The target was a winged helix-turn-helix domain-containing protein from Halomonadaceae.

Target sequence: VATLDGTVLELPRRELRLLEGLLLHAGNIAPREMLEGRVFSFGDVGSNALEVYVSRLRKRLQGSCLRIRTFRGLGYRLEEVPG

Starting minibinder sequence: MSEEEIKETLAFVLRQAEKVKNAGPKEALKAAREVVKKYGFYMVLKALKKYIREAIDYAEKNPDEADKALDRVLELLIFFAYVKVAALEEEENQ

Predicted complex (target, then binder):
Amino acid sequence: VATLDGTVLELPRRELRLLEGLLLHAGNIAPREMLEGRVFSFGDVGSNALEVYVSRLRKRLQGSCLRIRTFRGLGYRLEEVPG
Amino acid sequence: MSEEEIKETLAFVLRQAEKVKNAGPKEALKAAREVVKKYGFYMVLKALKKYIREAIDYAEKNPDEADKALDRVLELLIFFAYVKVAALEEEENQ
């Protein structure tokens, strides 16, 4: 779905910012607040939106050797799936 | 450490990743071993970080291309997983 308010156009750019944050903490839990700071700019919507971008990245990673694991209350970690 | 060295590393990594993007794990690991042998893990990690930052900058200027930029970064990250494996093999063989 495309919107004229630009929200849909932000989706891949925000996924890229999220991915960068996860990579910078490779092997460690990337803290939620740090990821939010990278993904959302000044004036953006709060923390509920981060899960949208995590879900989108998970979808793109389906079938690959990579996954994103949730650590409730802490953040997320990019991991290799054993294979 | 020069920007030219990082550019050379990135170009080589991208070529190797492209060669094996539709190949199986054996071929991907073989290409990853060549990358580690030539540049080492640390230079490849630096090149990857630079590539992602450039992809973000590109996507900001070209929103209609951001989806493609994301896909290319993900392909490179999948290849980078093999680079990590190859680097661990190299450490154990020394």

All structures and binding effects here are model predictions, and experiments might show something different.

Step 1 combined V44T, L74I and L77V in the binder, and predicted affinity was higher. Position 44 had no stable contact before or after. In helix 4, I74 stayed against target R60 and V77 against target L23, but both lost target L19, while binder I52 lost target L23. A shorter reach is expected of these β-branched side chains, but the lost contacts did not explain the gain. This design became the reference.

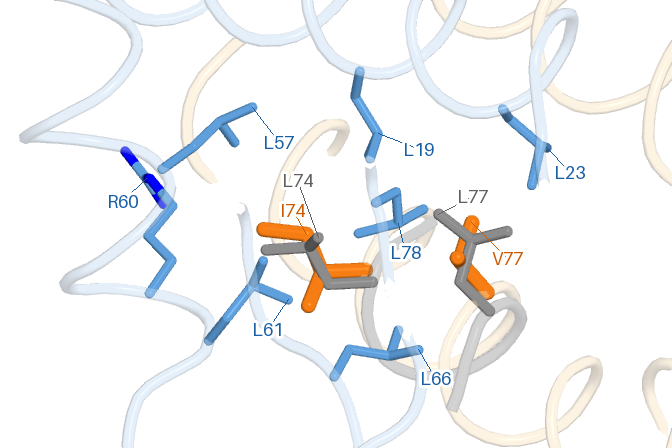
L74I and L77V near target L19, L23 and R60, with old side chains in gray, new ones in orange and target residues in blue. Each close-up shows one of several predicted models, with close polar atoms joined by dashes; the discussion ignores those that don't recur across predictions.

Step 2 tried I52L, D71E and I78L, which together were predicted to be neutral. L52 lay against target E20 as isoleucine had. The longer E71 kept its charge but gave up the salt bridge to target R60. L78 added target L66 to its contact with S64, while binder Y82 left target C65. Gains and losses may have cancelled, and the reference stayed.

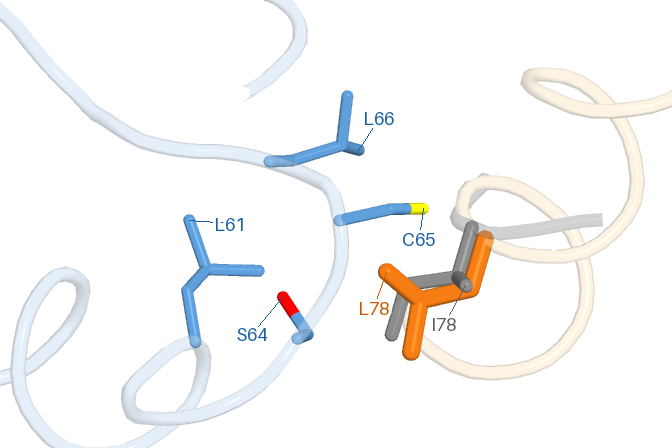
I78L beside target L61, S64, C65 and L66.

Step 3, with A66L, Y82G and K84F, was predicted to destabilize the complex severely. In the reference, these helix 4 residues had touched target P12, rested on target C65 and formed a salt bridge with target E80, respectively. The variant could not be placed reliably on the target, so there were no new contacts to explain the result. The edits were dropped.

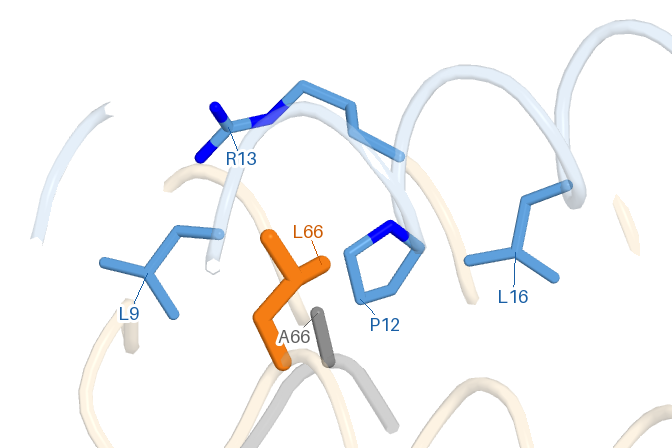
A66L with target L9, P12, R13 and L16.

Step 4 introduced K49L, A59S and D67N, and the modelled interface improved. In helix 3, L49 reached target L23 as well as L24, a nonpolar pair well suited to leucine. S59 only grazed target R13, which alanine had contacted more fully. N67 replaced a salt bridge to target R60 with a hydrogen bond. Binder V77 regained target L19, while binder E60 lost its salt bridge to target R13. Better hydrophobic coverage may have outweighed the lost ion pairs. All three edits entered the reference.

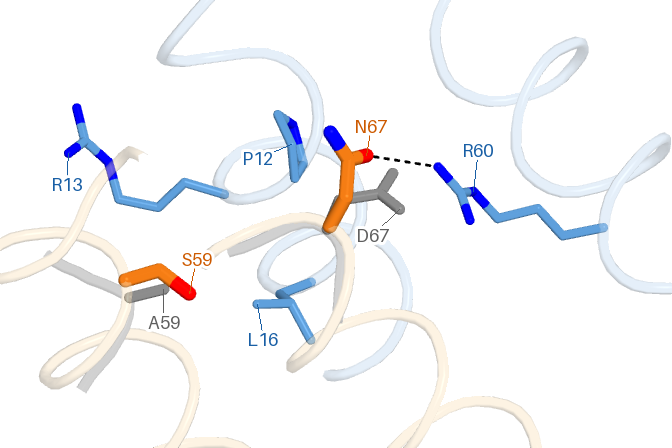
D67N and A59S near target P12, R13, L16 and R60.

Step 5 paired I78K with A81G and was superior by the score. Where isoleucine had met only target S64, K78 also lay along target L61 and hydrogen-bonded to the backbone of target R60. Lysine can offer both a nonpolar stem and a donor for the carbonyls exposed at a helix end. G81 largely gave up alanine's contact with target L66, perhaps letting helix 4 settle differently: binder F80 gained target L23 and V85 gained target E80, although N67 lost its hydrogen bond and V77 left target L23. This became the reference.

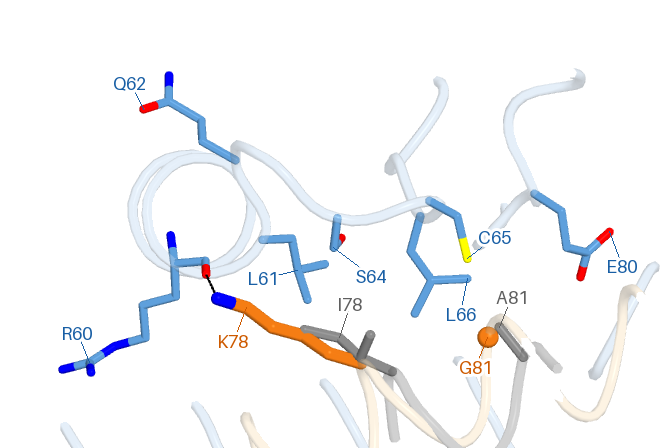
I78K and A81G beside target R60, L61, S64, L66 and E80.

Step 6 made I56Q, I74L and K78L, and predicted affinity was much lower. Q56 hydrogen-bonded to target E20 but lost isoleucine's nonpolar contacts with target L16, R17 and E20. L74 still met target R60. L78, which has no side-chain donor, lost the backbone hydrogen bond and target L61. The changes at 56 and 78 were both plausible causes, and none of the edits was kept.

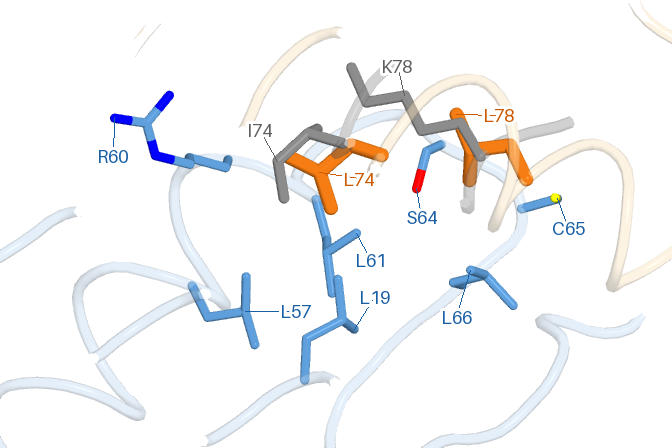
K78L and I74L near target L19, R60, L61 and S64.

With I52L, I74Y and L88H in step 7, the modelled interface deteriorated sharply. L52 added target L16 and L19, and H88 hydrogen-bonded to target E80, which leucine had only brushed. Y74 extended beyond target R60 to L19, L57 and L61 and hydrogen-bonded to target E15. However, binder A55 lost target L16 and N67 lost target P12. The bulky ring may have displaced neighbouring parts of the binder despite its own added contacts. The reference was unchanged.

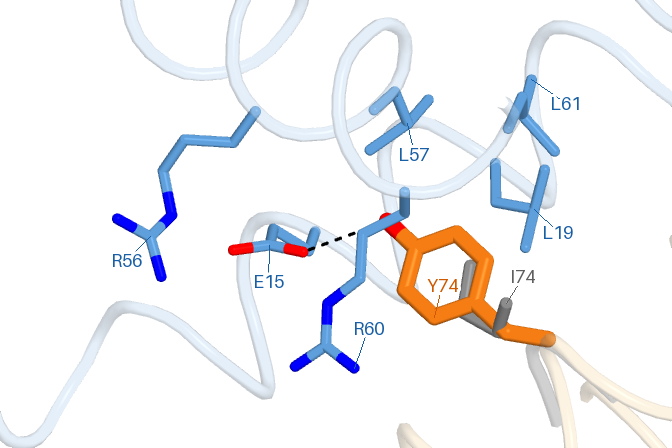
I74Y among target E15, L19, L57, R60 and L61.

Step 8 tested A66G, L70S and Y82W, a set predicted to be deleterious. L70, in helix 4, had spanned target P12, E15, L16 and R60. S70 kept P12 and hydrogen-bonded to R60 but left the other two. G66 hardly reached target P12, and W82 merely preserved the contact with target C65. A small polar residue probably could not replace leucine's buried surface, and the set was discarded.

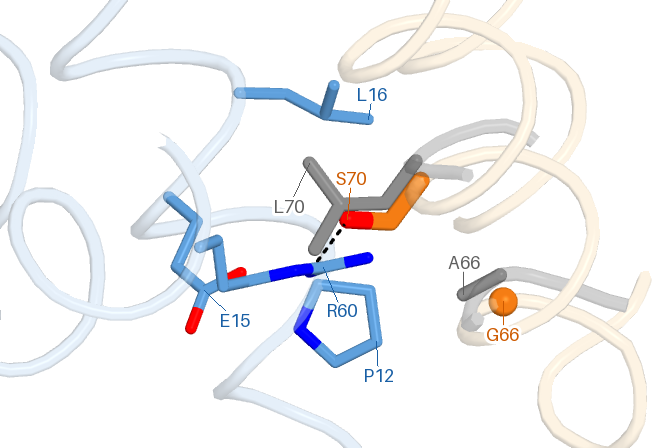
L70S and A66G facing target P12, E15, L16 and R60.

Step 9, K78R with K84R, left predicted affinity about the same. R78 kept the hydrogen bond to the backbone of target R60 and added one to that of Q62, but lost target L61. R84 preserved the salt bridge with target E80. Arginine seemed able to do lysine's job at both sites, and the reference retained its lysines.

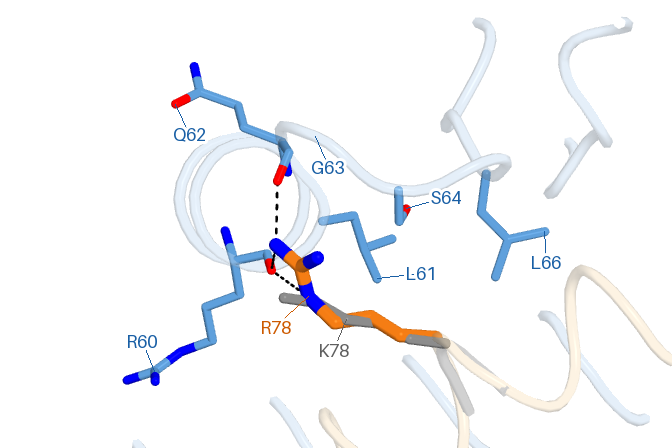
K78R beside target R60, L61, Q62 and S64.

In step 10, S59G, A66E and I74V were level with the reference by the score. G59 lost serine's contact with target R13, while E66 formed a salt bridge to that arginine and still touched target P12. V74 met target R60 as isoleucine had, and binder P63 left target L9. The new ion pair may have only offset the losses. Nothing was carried forward.

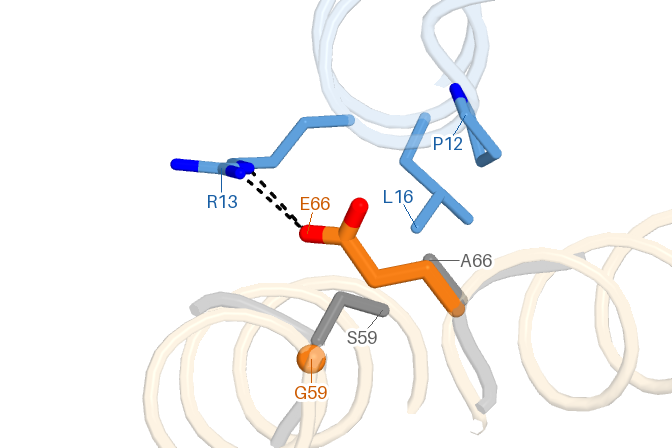
A66E and S59G near target P12, R13 and L16.

Step 11 brought E60Q, N67L and L70V, and predicted affinity was lower. At the end of helix 3, the uncharged Q60 lost the salt bridge to target R17 and most of its contact with target R13. L67 touched target P12 as before, while the shorter V70 no longer reached target E15. Lost charge pairing and reduced coverage could each have contributed. The reference stood.

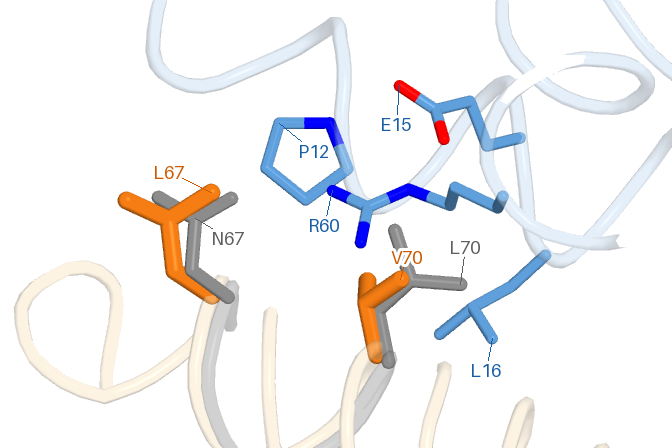
L70V and N67L with target P12, E15, L16 and R60.

Step 12 combined E60A and A66K and was inferior by the score. A60 still touched target R13 but could not pair with R17. K66 added target L9 to P12, yet put a positive charge near target R13. Binder L49, A55 and N67 also lost contacts. As in step 11, removing the acid at binder position 60 may have been costly. Neither edit was retained.

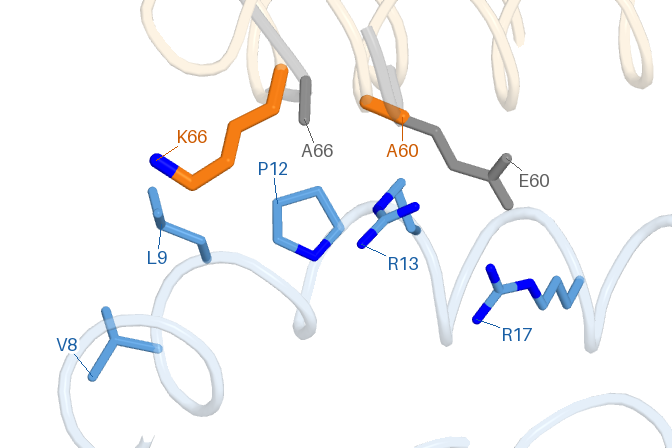
A66K and E60A near target L9, P12, R13 and R17.

Step 13, comprising I56V, D71S and K84L, was predicted to destabilize the complex. V56 held target L16 but fell short of R17 and E20. S71 lost the salt bridge to target R60, and L84 lost the one to target E80 with little in return. Every edit reduced contact, so the cost could not be assigned to one, and all were dropped.

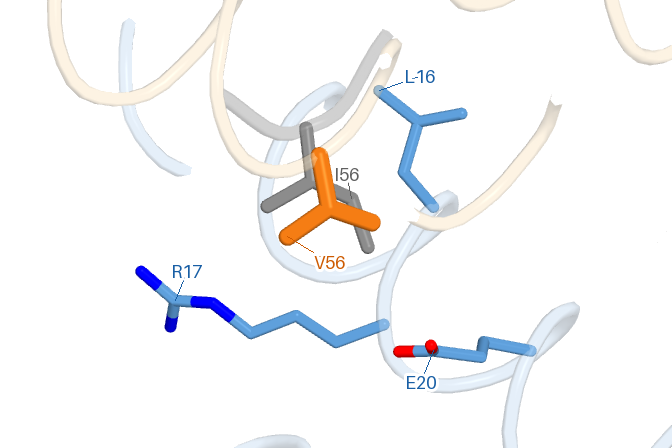
I56V facing target L16, R17 and E20.

After L45I, P63V and Y82Q in step 14, the modelled interface deteriorated. I45 remained marginal to target L23 and A26, V63 in the binder's loop still met target L9, and Q82 still met target C65. Only binder V85's contact with target E80 disappeared, so the contacts explained little. The reference did not change.

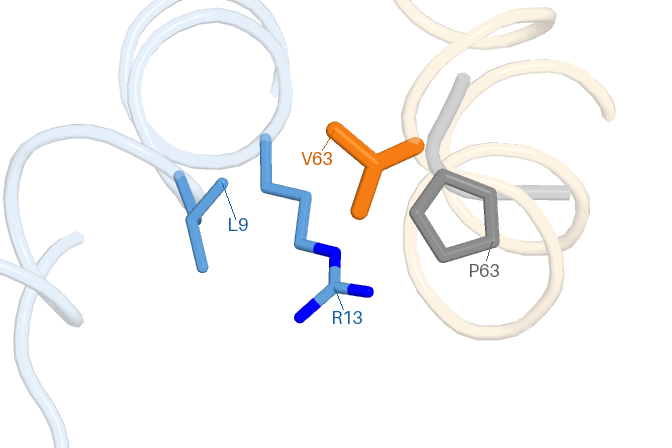
P63V beside target L9 and R13.

Step 15 made A66K, K78Y and Y82N, which were predicted to be strongly deleterious. The original residues had engaged target P12, the target's R60 backbone with L61 and S64, and target C65, respectively. No trustworthy arrangement of the new complex emerged, so the cause remained open, and the edits were set aside.

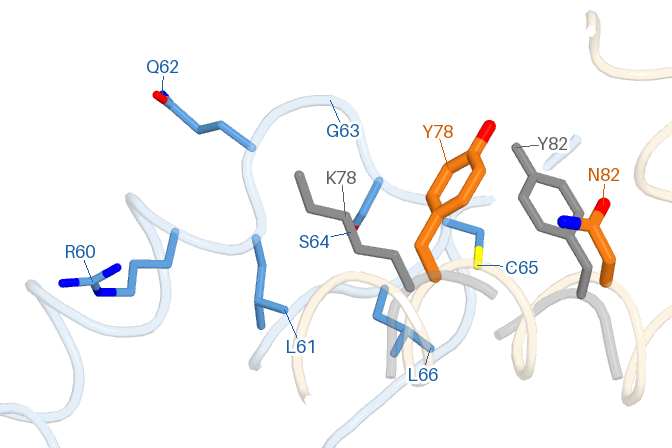
K78Y and Y82N near target R60, L61, S64 and C65.

Step 16 introduced L45Q, L48T and K84M, which were predicted to stabilize the complex. Where leucine had made only glancing contact, Q45 hydrogen-bonded to the backbone of target L23 and L24. Its amide plausibly satisfied carbonyls near the end of that target helix. T48 kept target L23, and M84 exchanged the salt bridge with target E80 for contact with target A26. Binder I52 and V77 regained target L23, and L49 gained target E20, suggesting a closer fit overall. This design became the reference.

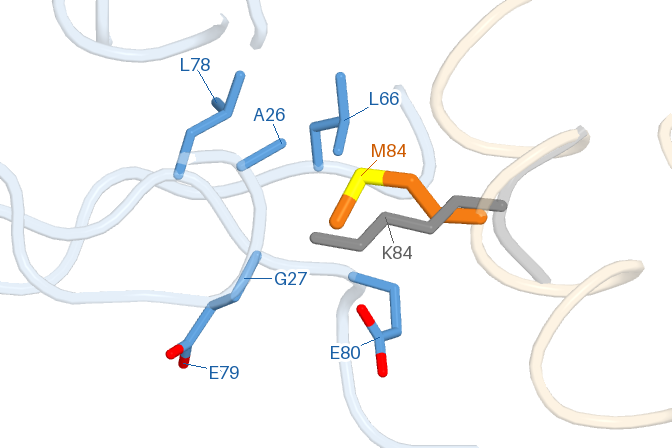
K84M near target A26, G27, L66 and E80.

Step 17 tried S59D, K78E and F80I, and the result was far inferior by the score. D59 added a salt bridge to target R13. E78, however, lost target L61 and the hydrogen bond to the target's R60 backbone, since a carboxylate cannot donate to a carbonyl. I80 nearly lost target L23, and binder I52 and V77 left it too. These losses probably outweighed the new ion pair, and the reference was kept.

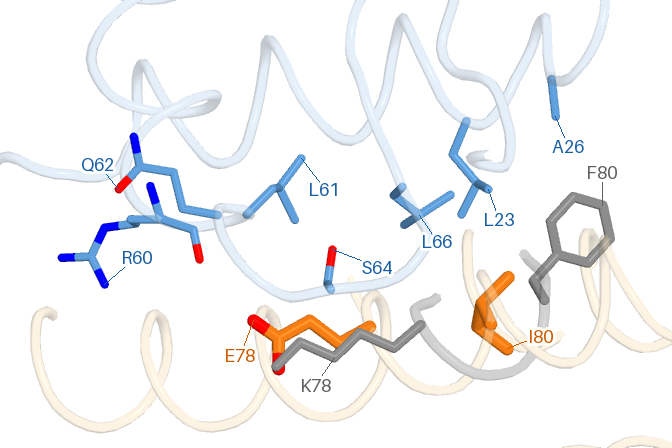
K78E and F80I with target L23, R60, L61 and S64.

With K61E, L70Y and V77L in step 18, predicted affinity was much lower. Binder position 61 had no lasting contact either way. Y70 gained target L57 and a hydrogen bond to target E15 but lost P12, and L77 added target L66. Binder Q45 lost its bond to target L24, and N67 left target P12. The larger side chains may have disturbed the seating of the helices. The edits were not kept.

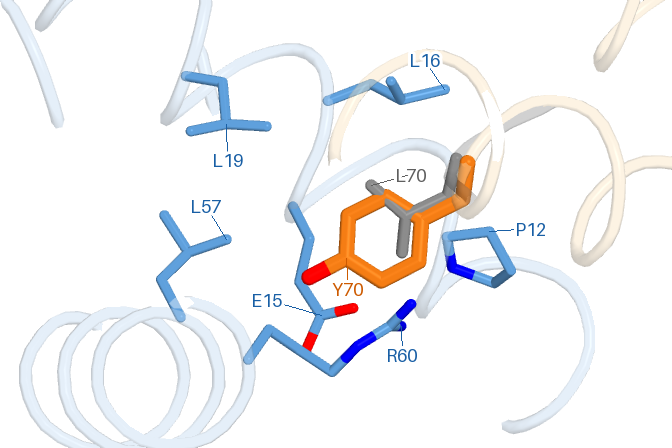
L70Y among target P12, E15, L16, L57 and R60.

The best design was the reference from step 16, which carried the edits of steps 1, 4, 5 and 16. It was far superior to the start by the score, with a confidently predicted interface.

Final sequence: MSEEEIKETLAFVLRQAEKVKNAGPKEALKAAREVVKKYGFYMTQKATLKYIREAIDYSEKNPDEANKALDRVIELVKFFGYVMVAALEEEENQ

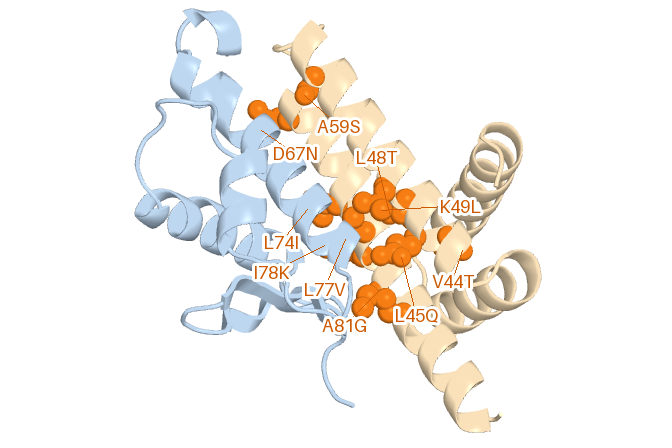
The final complex, with the target in pale blue, the binder in pale orange and side chains that differ from the start as orange spheres.

Because edits came in groups, preferences at single positions remained inferences. The predictions favored binder helices 3 and 4 covering target L16, L19, L23 and L24 with nonpolar side chains: L49, I52, I56, L70, V77 and F80. Size seemed to matter, since every set replacing I56 or L70 fared worse, and compact β-branched residues suited 74 and 77.

Around this core, the predictions favored hydrogen-bond donors to the target backbone, with glutamine at binder position 45 and lysine or arginine at 78. They also favored keeping binder E60 opposite target R17. The salt bridges from binder R53 to target E20 and from D71 to target R60 persisted in the best design, whereas the charge at 84 could give way to methionine. Sets that replaced Y82, put tyrosine at 70 or 74, or swapped K78 for an uncharged or acidic residue all lost ground, so the predictions favored avoiding those changes, even where they added contacts.